Substitutions in a minibinder against a ParA family protein

A lysine at the head of a helix, just past a glycine-rich loop, marks the binding site on this ParA family protein from Agathobaculum butyriciproducens. Beside it lie exposed strands and hydrophobic helix faces. The binder is an 85-residue miniprotein. All structures and outcomes described here come from prediction, and none from experiment.

Target sequence: MKTVSIINLKGGVAKTLTTVSMAYALSQQYNARVLVVDNDKQGNCSKTFGVHSYDRMSIADLMLDRDADLAEVIQHTKYDRIDVIPANMTLLTANMQVMMDS

Starting binder sequence: SNKYVIIIPDDDGYITVFFDDGTIMLEYIFYDDDGNVIQIEEKFPIDVSEKELDKMSLEELLKLALKKSKEYRDKFKEIIKKAKN

Co-folded model of the target and the binder:
């Protein structure tokens, strides 16, 4: 089943704020465990959750290393039921590498 | 047991992946330059039973979510182009 909805919202919508708010609402109201997989090289969701870093593994490492340990890449947030796979600018390089290797 | 929801924000929006009863539901939210919010939902069968789905590790669920989101990202973008025109 497929549905398509279009809503015009004058004044714009902040993607990062919406993503973070959605994660929080799902974790609290649906008692779900939420994994945010940040796939934006700017890493704004990662920064908002306090897990953006170049000193830790990121989604780029998952793309480039089939043996990467998922448990090491996943970063816990201060929110009990929300975890993040962070992004940073190394994602740009990883995307280019994957394209060249295919 | 706890159910997972996987949210994958990217440059243009985000995809939320829900797993339910041997199916996967993808909800794509796209933000265009004009302030429009475009929502696409699509539910797909997966090739595992409900009991097998309940046994899948987070790693297995993540790999499935990433594969499906990648497969459908271009499809959703084409739908958005038609909806804007």
């Amino acid at each position: 089943m497929k549905t398509v909805s279009i809503i015009n919202l004058k004044g714009g919508v902040a993607k990062t704020l919406t993503t973070v708010s959605m994660a929080y609402a799902l974790s609290q109201q649906y008692n779900a465990r939420v994994l945010v997989v940040d796939n934006d090289k700017q890493g704004n969701c990662s920064k908002t959750f306090g897990v953006h870093s170049y000193d830790r593994m990121s989604i780029a490492d998952l793309m480039l290393d089939r043996d990467a340990d998922l448990a090491e890449v996943i970063q816990h947030t201060k929110y009990d039921r929300i975890d993040v796979i962070p992004a940073n600018m190394t994602l740009l390089t990883a995307n280019m590498q994957v394209m060249m290797d295919s | 047991s706890n159910k997972y929801v996987i949210i994958i924000p990217d440059d243009d929006g985000y995809i939320t992946v829900f797993f339910d009863d041997g199916t996967i539901m993808l909800e794509y939210i796209f933000y265009d330059d004009d302030g429009n919010v475009i929502q696409i939902e699509e539910k797909f069968p997966i090739d595992v039973s409900e009991k097998e789905l309940d046994k899948m590790s987070l790693e297995e669920l993540l790999k499935l979510a990433l594969k499906k989101s990648k497969e459908y990202r271009d499809k959703f973008k084409e739908i958005i182009k038609k909806a804007k025109n």

Initially, the binder's first strand pairs with the target backbone from R33 to N39, and its fourth strand pairs with the target between T3 and L9. Binder D10 reaches the lysine, target K15, while the binder's second helix rests on target L35 and L70. Each design is compared with the baseline, the best design up to that point, beginning with the starting binder. All substitutions are in the binder.

K to E at position 3, I to V at position 40 and I to V at position 79 give a much worse predicted binder. Loop residue 3 loses its backbone hydrogen bond to target R33, and strand residue 40 now only grazes target V4, although helix residue 79 stays on target K2. Binder P9 also leaves target T19, V36 and D38. No substitution can be blamed individually.

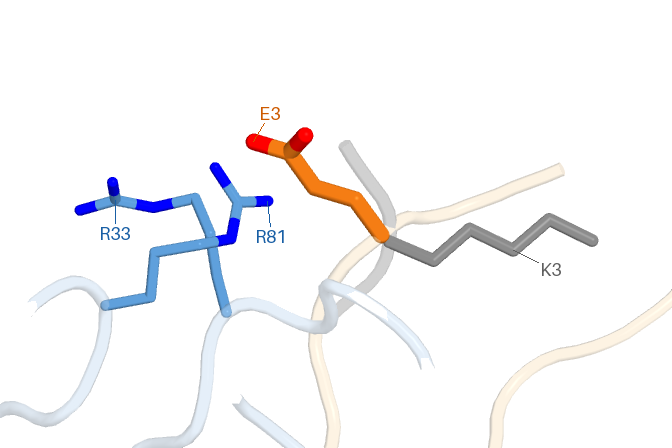
K to E at position 3 near target R33 and R81, with the old side chain gray, the new one orange and target residues blue. In every panel, a dashed line is a polar contact in that particular model; a bond that most other predictions lack is treated as absent in the text.

With Q to I at position 39, predicted binding appears diminished. This fourth-strand residue keeps its backbone hydrogen bond to target S5, and binder Y14 moves from target T18 to T19. These small changes do not explain the decline.

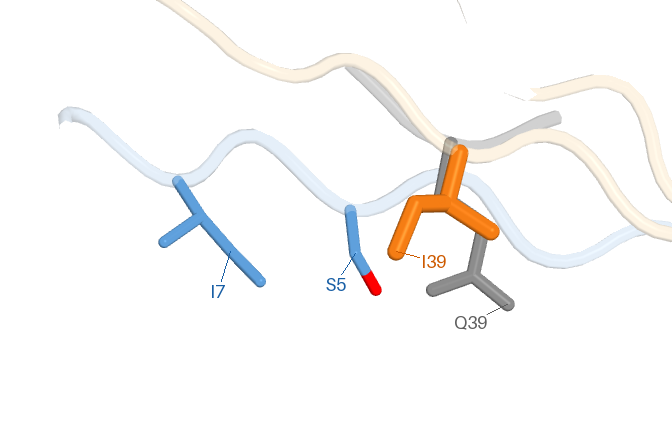
Q to I at position 39, with target S5 and I7.

Consider V to P at position 37. Predicted affinity falls sharply. The fourth-strand valine hydrogen-bonds to the backbone of target I7 and lies against target L9, whereas proline holds no stable contact. The binder shifts, and its P9 again leaves target T19, V36 and D38. Proline lacks an amide hydrogen, which probably disrupts the strand pairing.

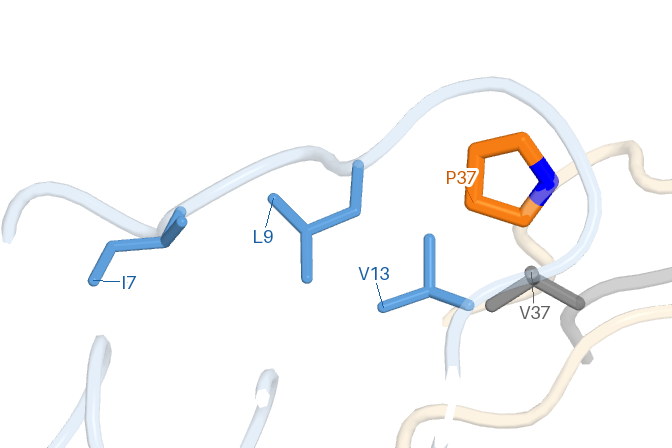
V to P at position 37, with target I7, L9 and V13.

The design with Y to W at position 14, I to F at position 40 and I to V at position 79 is predicted to bind far worse than the baseline. On the second strand, tryptophan extends the contact with target T18 to K15 and M22. However, residues 40 and 79 lose target V4 and K2, and binder P9 loses the same contacts as before. The wider aromatic contact apparently cannot offset these losses.

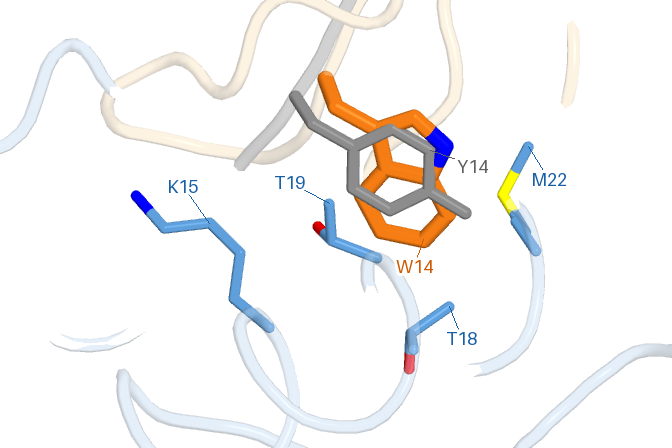
Y to W at position 14, with target K15, T18, T19 and M22.

V to Y at position 5, D to K at position 10 and Y to R at position 31 yield a far poorer predicted binder, with no reliable placement on the target. In the baseline, V5 pairs with target R33 and L35, D10 contacts target K15 and N39, and third-strand Y31 lies on target V13 and K15. Adding positive charges near that lysine may be unfavorable, but the effects are not separable.

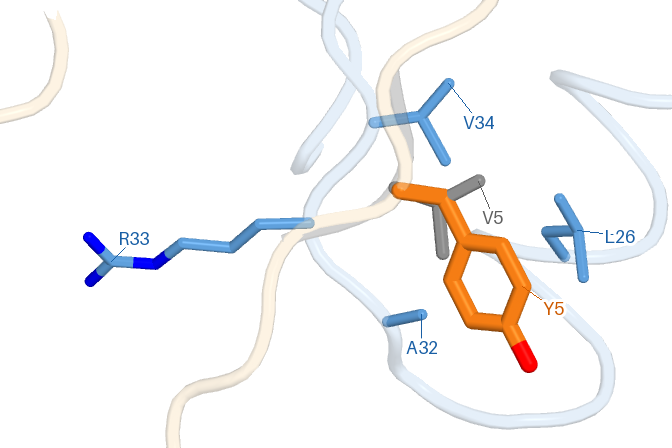
V to Y at position 5, with target L26, A32, R33 and V34.

In the presence of S to D at position 69, predicted binding appears greatly enhanced. This second-helix serine has no stable target contact, and aspartate only brushes target N39. Elsewhere, binder D10 gains a hydrogen bond to N39, Y4 gains one to target R33, and I15 settles against target K15. Binder K3, Y14 and Y31 lose contacts. The benefit seems indirect, perhaps from a reseating of the interface. This design becomes the baseline.

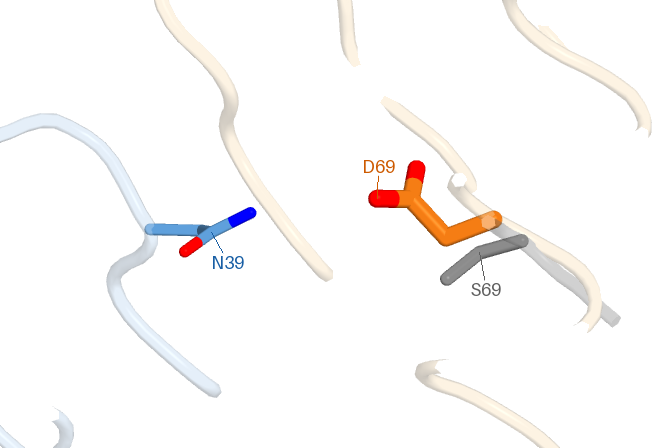
S to D at position 69, with target N39.

Consider I to Y at position 29. Predicted affinity is essentially unmoved. Isoleucine on the third strand touches target A14 and T18, while tyrosine keeps only T18. The A14 contact seems dispensable, and the baseline stands.

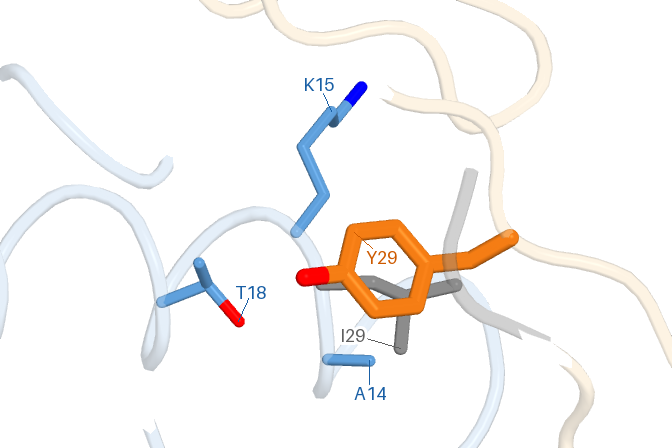
I to Y at position 29, with target A14, K15 and T18.

The design with D to E at position 10 is predicted to bind much worse than the baseline, and its placement is uncertain. At the end of the first strand, D10 hydrogen-bonds to target N39 and, through its backbone, to target K15. Glutamate keeps the charge but adds a methylene group, suggesting that side-chain length matters here.

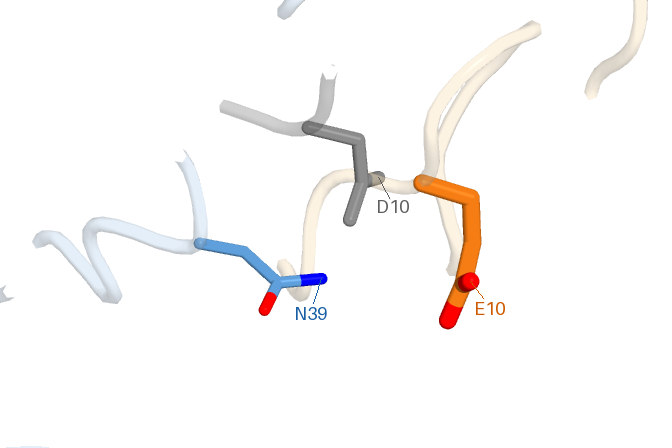
D to E at position 10, with target N39.

V to M at position 5, I to R at position 7 and Y to W at position 14 produce a much worse predicted binder, again without a dependable pose. In the baseline, V5 and I7 pair with the target strand, and Y14 only skims target K15. The I7 side chain sits among target M22, A23 and V34. Burying arginine there is a plausible cause, though it is not tested alone.

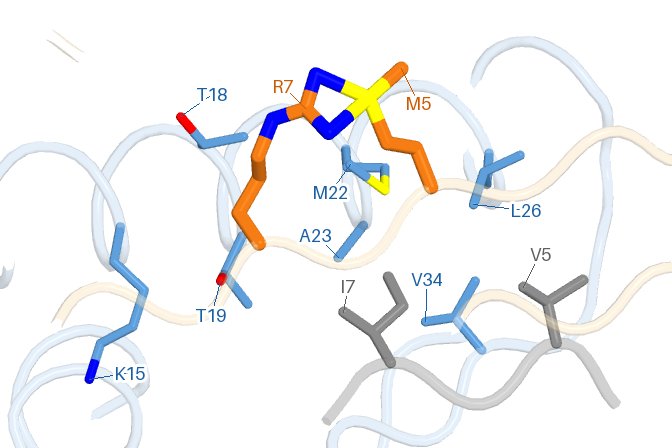
I to R at position 7 and V to M at position 5, overlaid on the baseline pose with target K15, T18, T19, M22, A23, L26 and V34.

With D to N at position 10, Q to I at position 39 and L to K at position 58, predicted binding appears enhanced. Asparagine, similar in size to aspartate, keeps the hydrogen bonds to target K15 and N39. Residue 39, now starting from no stable contact, lightly touches target T3, I6 and T18. Helix residue 58 gives up target L70 and grazes R33.

Binder K3 also regains its backbone bond to target R33 and E27 meets target M22, while Y4 loses its bond to R33 and Y31 leaves target L9 and K10. The gain belongs to the combination, which includes a substitution that was unfavorable alone in the starting binder. All three are carried into the new baseline.

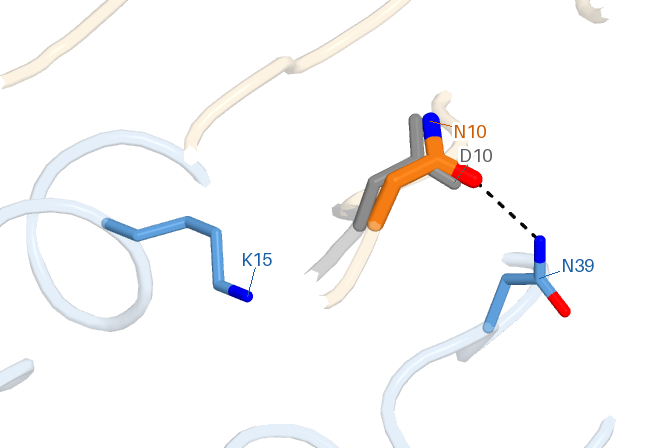
D to N at position 10, with target K15 and N39.

Consider Y to I at position 4. Predicted affinity neither rises nor falls appreciably. The first-strand tyrosine lies against target R33, which isoleucine hardly reaches, and binder K3 gains contact with target Y30. The aromatic ring appears optional.

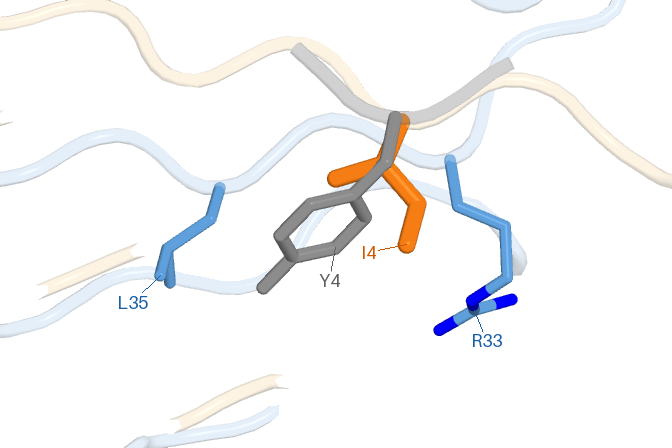
Y to I at position 4, with target R33 and L35.

The design with Y to A at position 4, D to E at position 11 and L to F at position 62 is predicted to bind about as well as the baseline. Alanine scarcely touches target R33. Loop residue 11 keeps its salt bridge to target K41 and stays near the like-charged target D40, but trades a backbone bond with N39 for a bond to the K41 backbone. Phenylalanine extends the helix contact from target L70 and I85 to target V37 and L62, without a net benefit to the design.

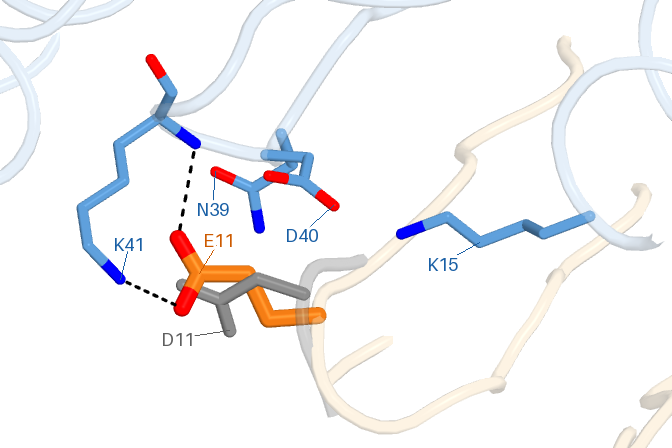
D to E at position 11, with target K15, N39, D40 and K41.

E to Q at position 59 gives no clear change in predicted binding. Both helix residues rest on target L70, so the contact probably depends on their shared carbon chain rather than charge.

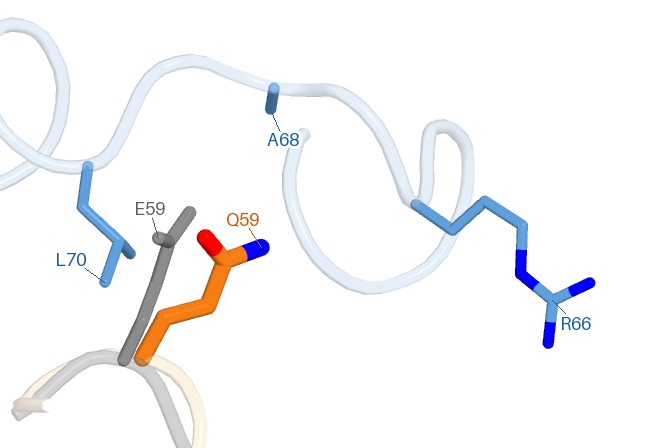
E to Q at position 59, with target R66, A68 and L70.

With K to Y at position 3, V to W at position 5 and I to V at position 29, predicted binding appears diminished. Tyrosine exchanges the backbone bond to target R33 for contacts with target R33, V34, L35 and I74 and a hydrogen bond to D83. Tryptophan keeps its strand pairing and target L26, adding target Y30 and V34. Valine loses target T18, and binder I15 loses target M22. The bulky rings may pull the sheet off the target helix, although no substitution is isolated.

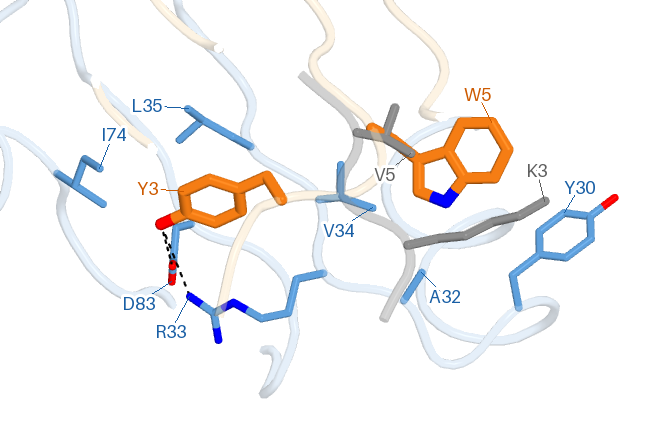
V to W at position 5 and K to Y at position 3, with target Y30, A32, R33, V34, L35, I74 and D83.

Consider D to A at position 11. Predicted affinity stays about level. Alanine gives up the salt bridge to target K41 and the backbone bond to N39, but also removes a negative charge beside target D40. The lost attraction and relieved repulsion may roughly cancel.

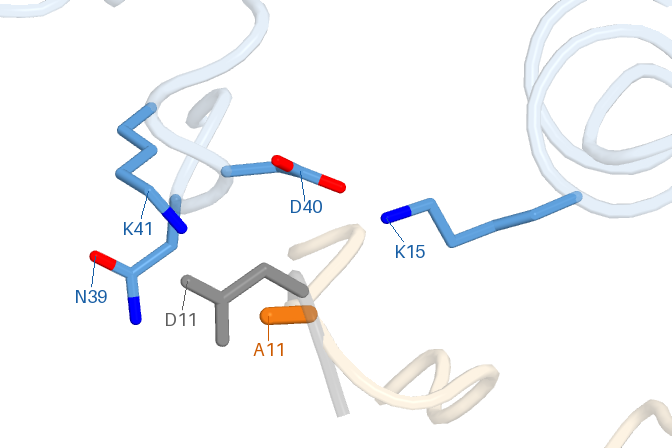
D to A at position 11, with target K15, N39, D40 and K41.

The design with Y to R at position 4, N to D at position 10 and E to L at position 27 is predicted to match the baseline. Arginine makes only slight contact with target R33, and third-strand residue 27 leaves target M22 to graze T18. Aspartate preserves the hydrogen bonds to target K15 and N39, consistent with size mattering more than charge at position 10.

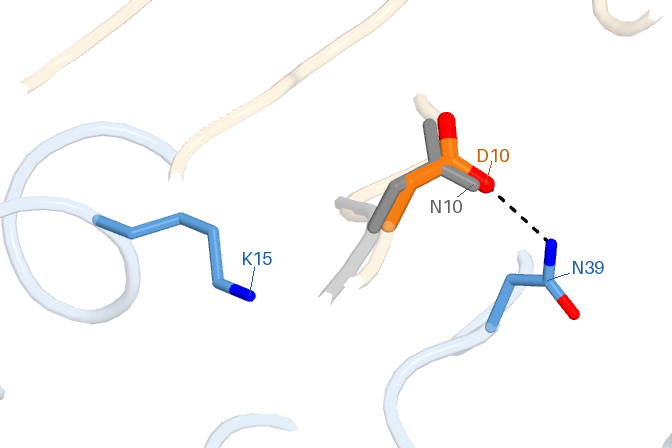
N to D at position 10, with target K15 and N39.

The best design overall carries D to N at position 10, Q to I at position 39, L to K at position 58 and S to D at position 69. It is predicted to bind far better than the starting binder, with a confidently modelled interface.

Final binder sequence: SNKYVIIIPNDDGYITVFFDDGTIMLEYIFYDDDGNVIIIEEKFPIDVSEKELDKMSKEELLKLALKKDKEYRDKFKEIIKKAKN

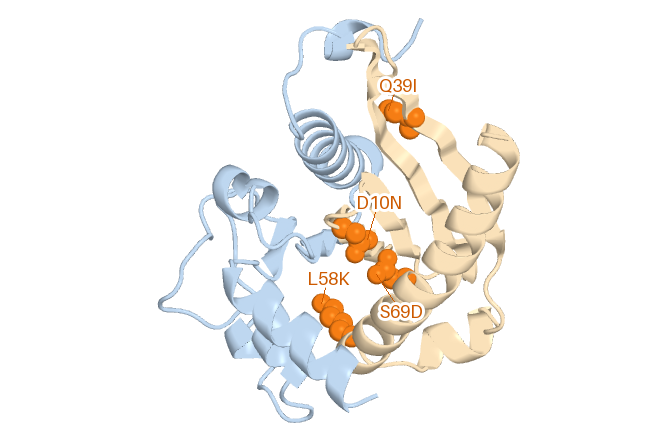
The final complex, with the target pale blue, the binder pale orange and side chains that differ from the start as orange spheres.

The predictions favor a binder whose first strand pairs with target R33, L35, V37 and N39. Along it, they favor compact hydrophobic residues: V5 against target L26, I7 among target M22, A23 and V34, and P9 against target T19, V36 and D38. Position 10 suits a short polar residue, aspartate or asparagine, at target K15 and N39. Binder I15 covers the target helix, and a hydrophobic residue at position 62 covers target L70 and I85. Aspartate is favored over serine at position 69, despite little direct contact.

Positions 4, 11, 29 and 59 tolerate the substitutions tried singly. The predictions argue against glutamate at position 10 and proline at position 37 and, on evidence from combined substitutions only, against bulky residues at position 5, arginine at position 7 and lysine at position 10.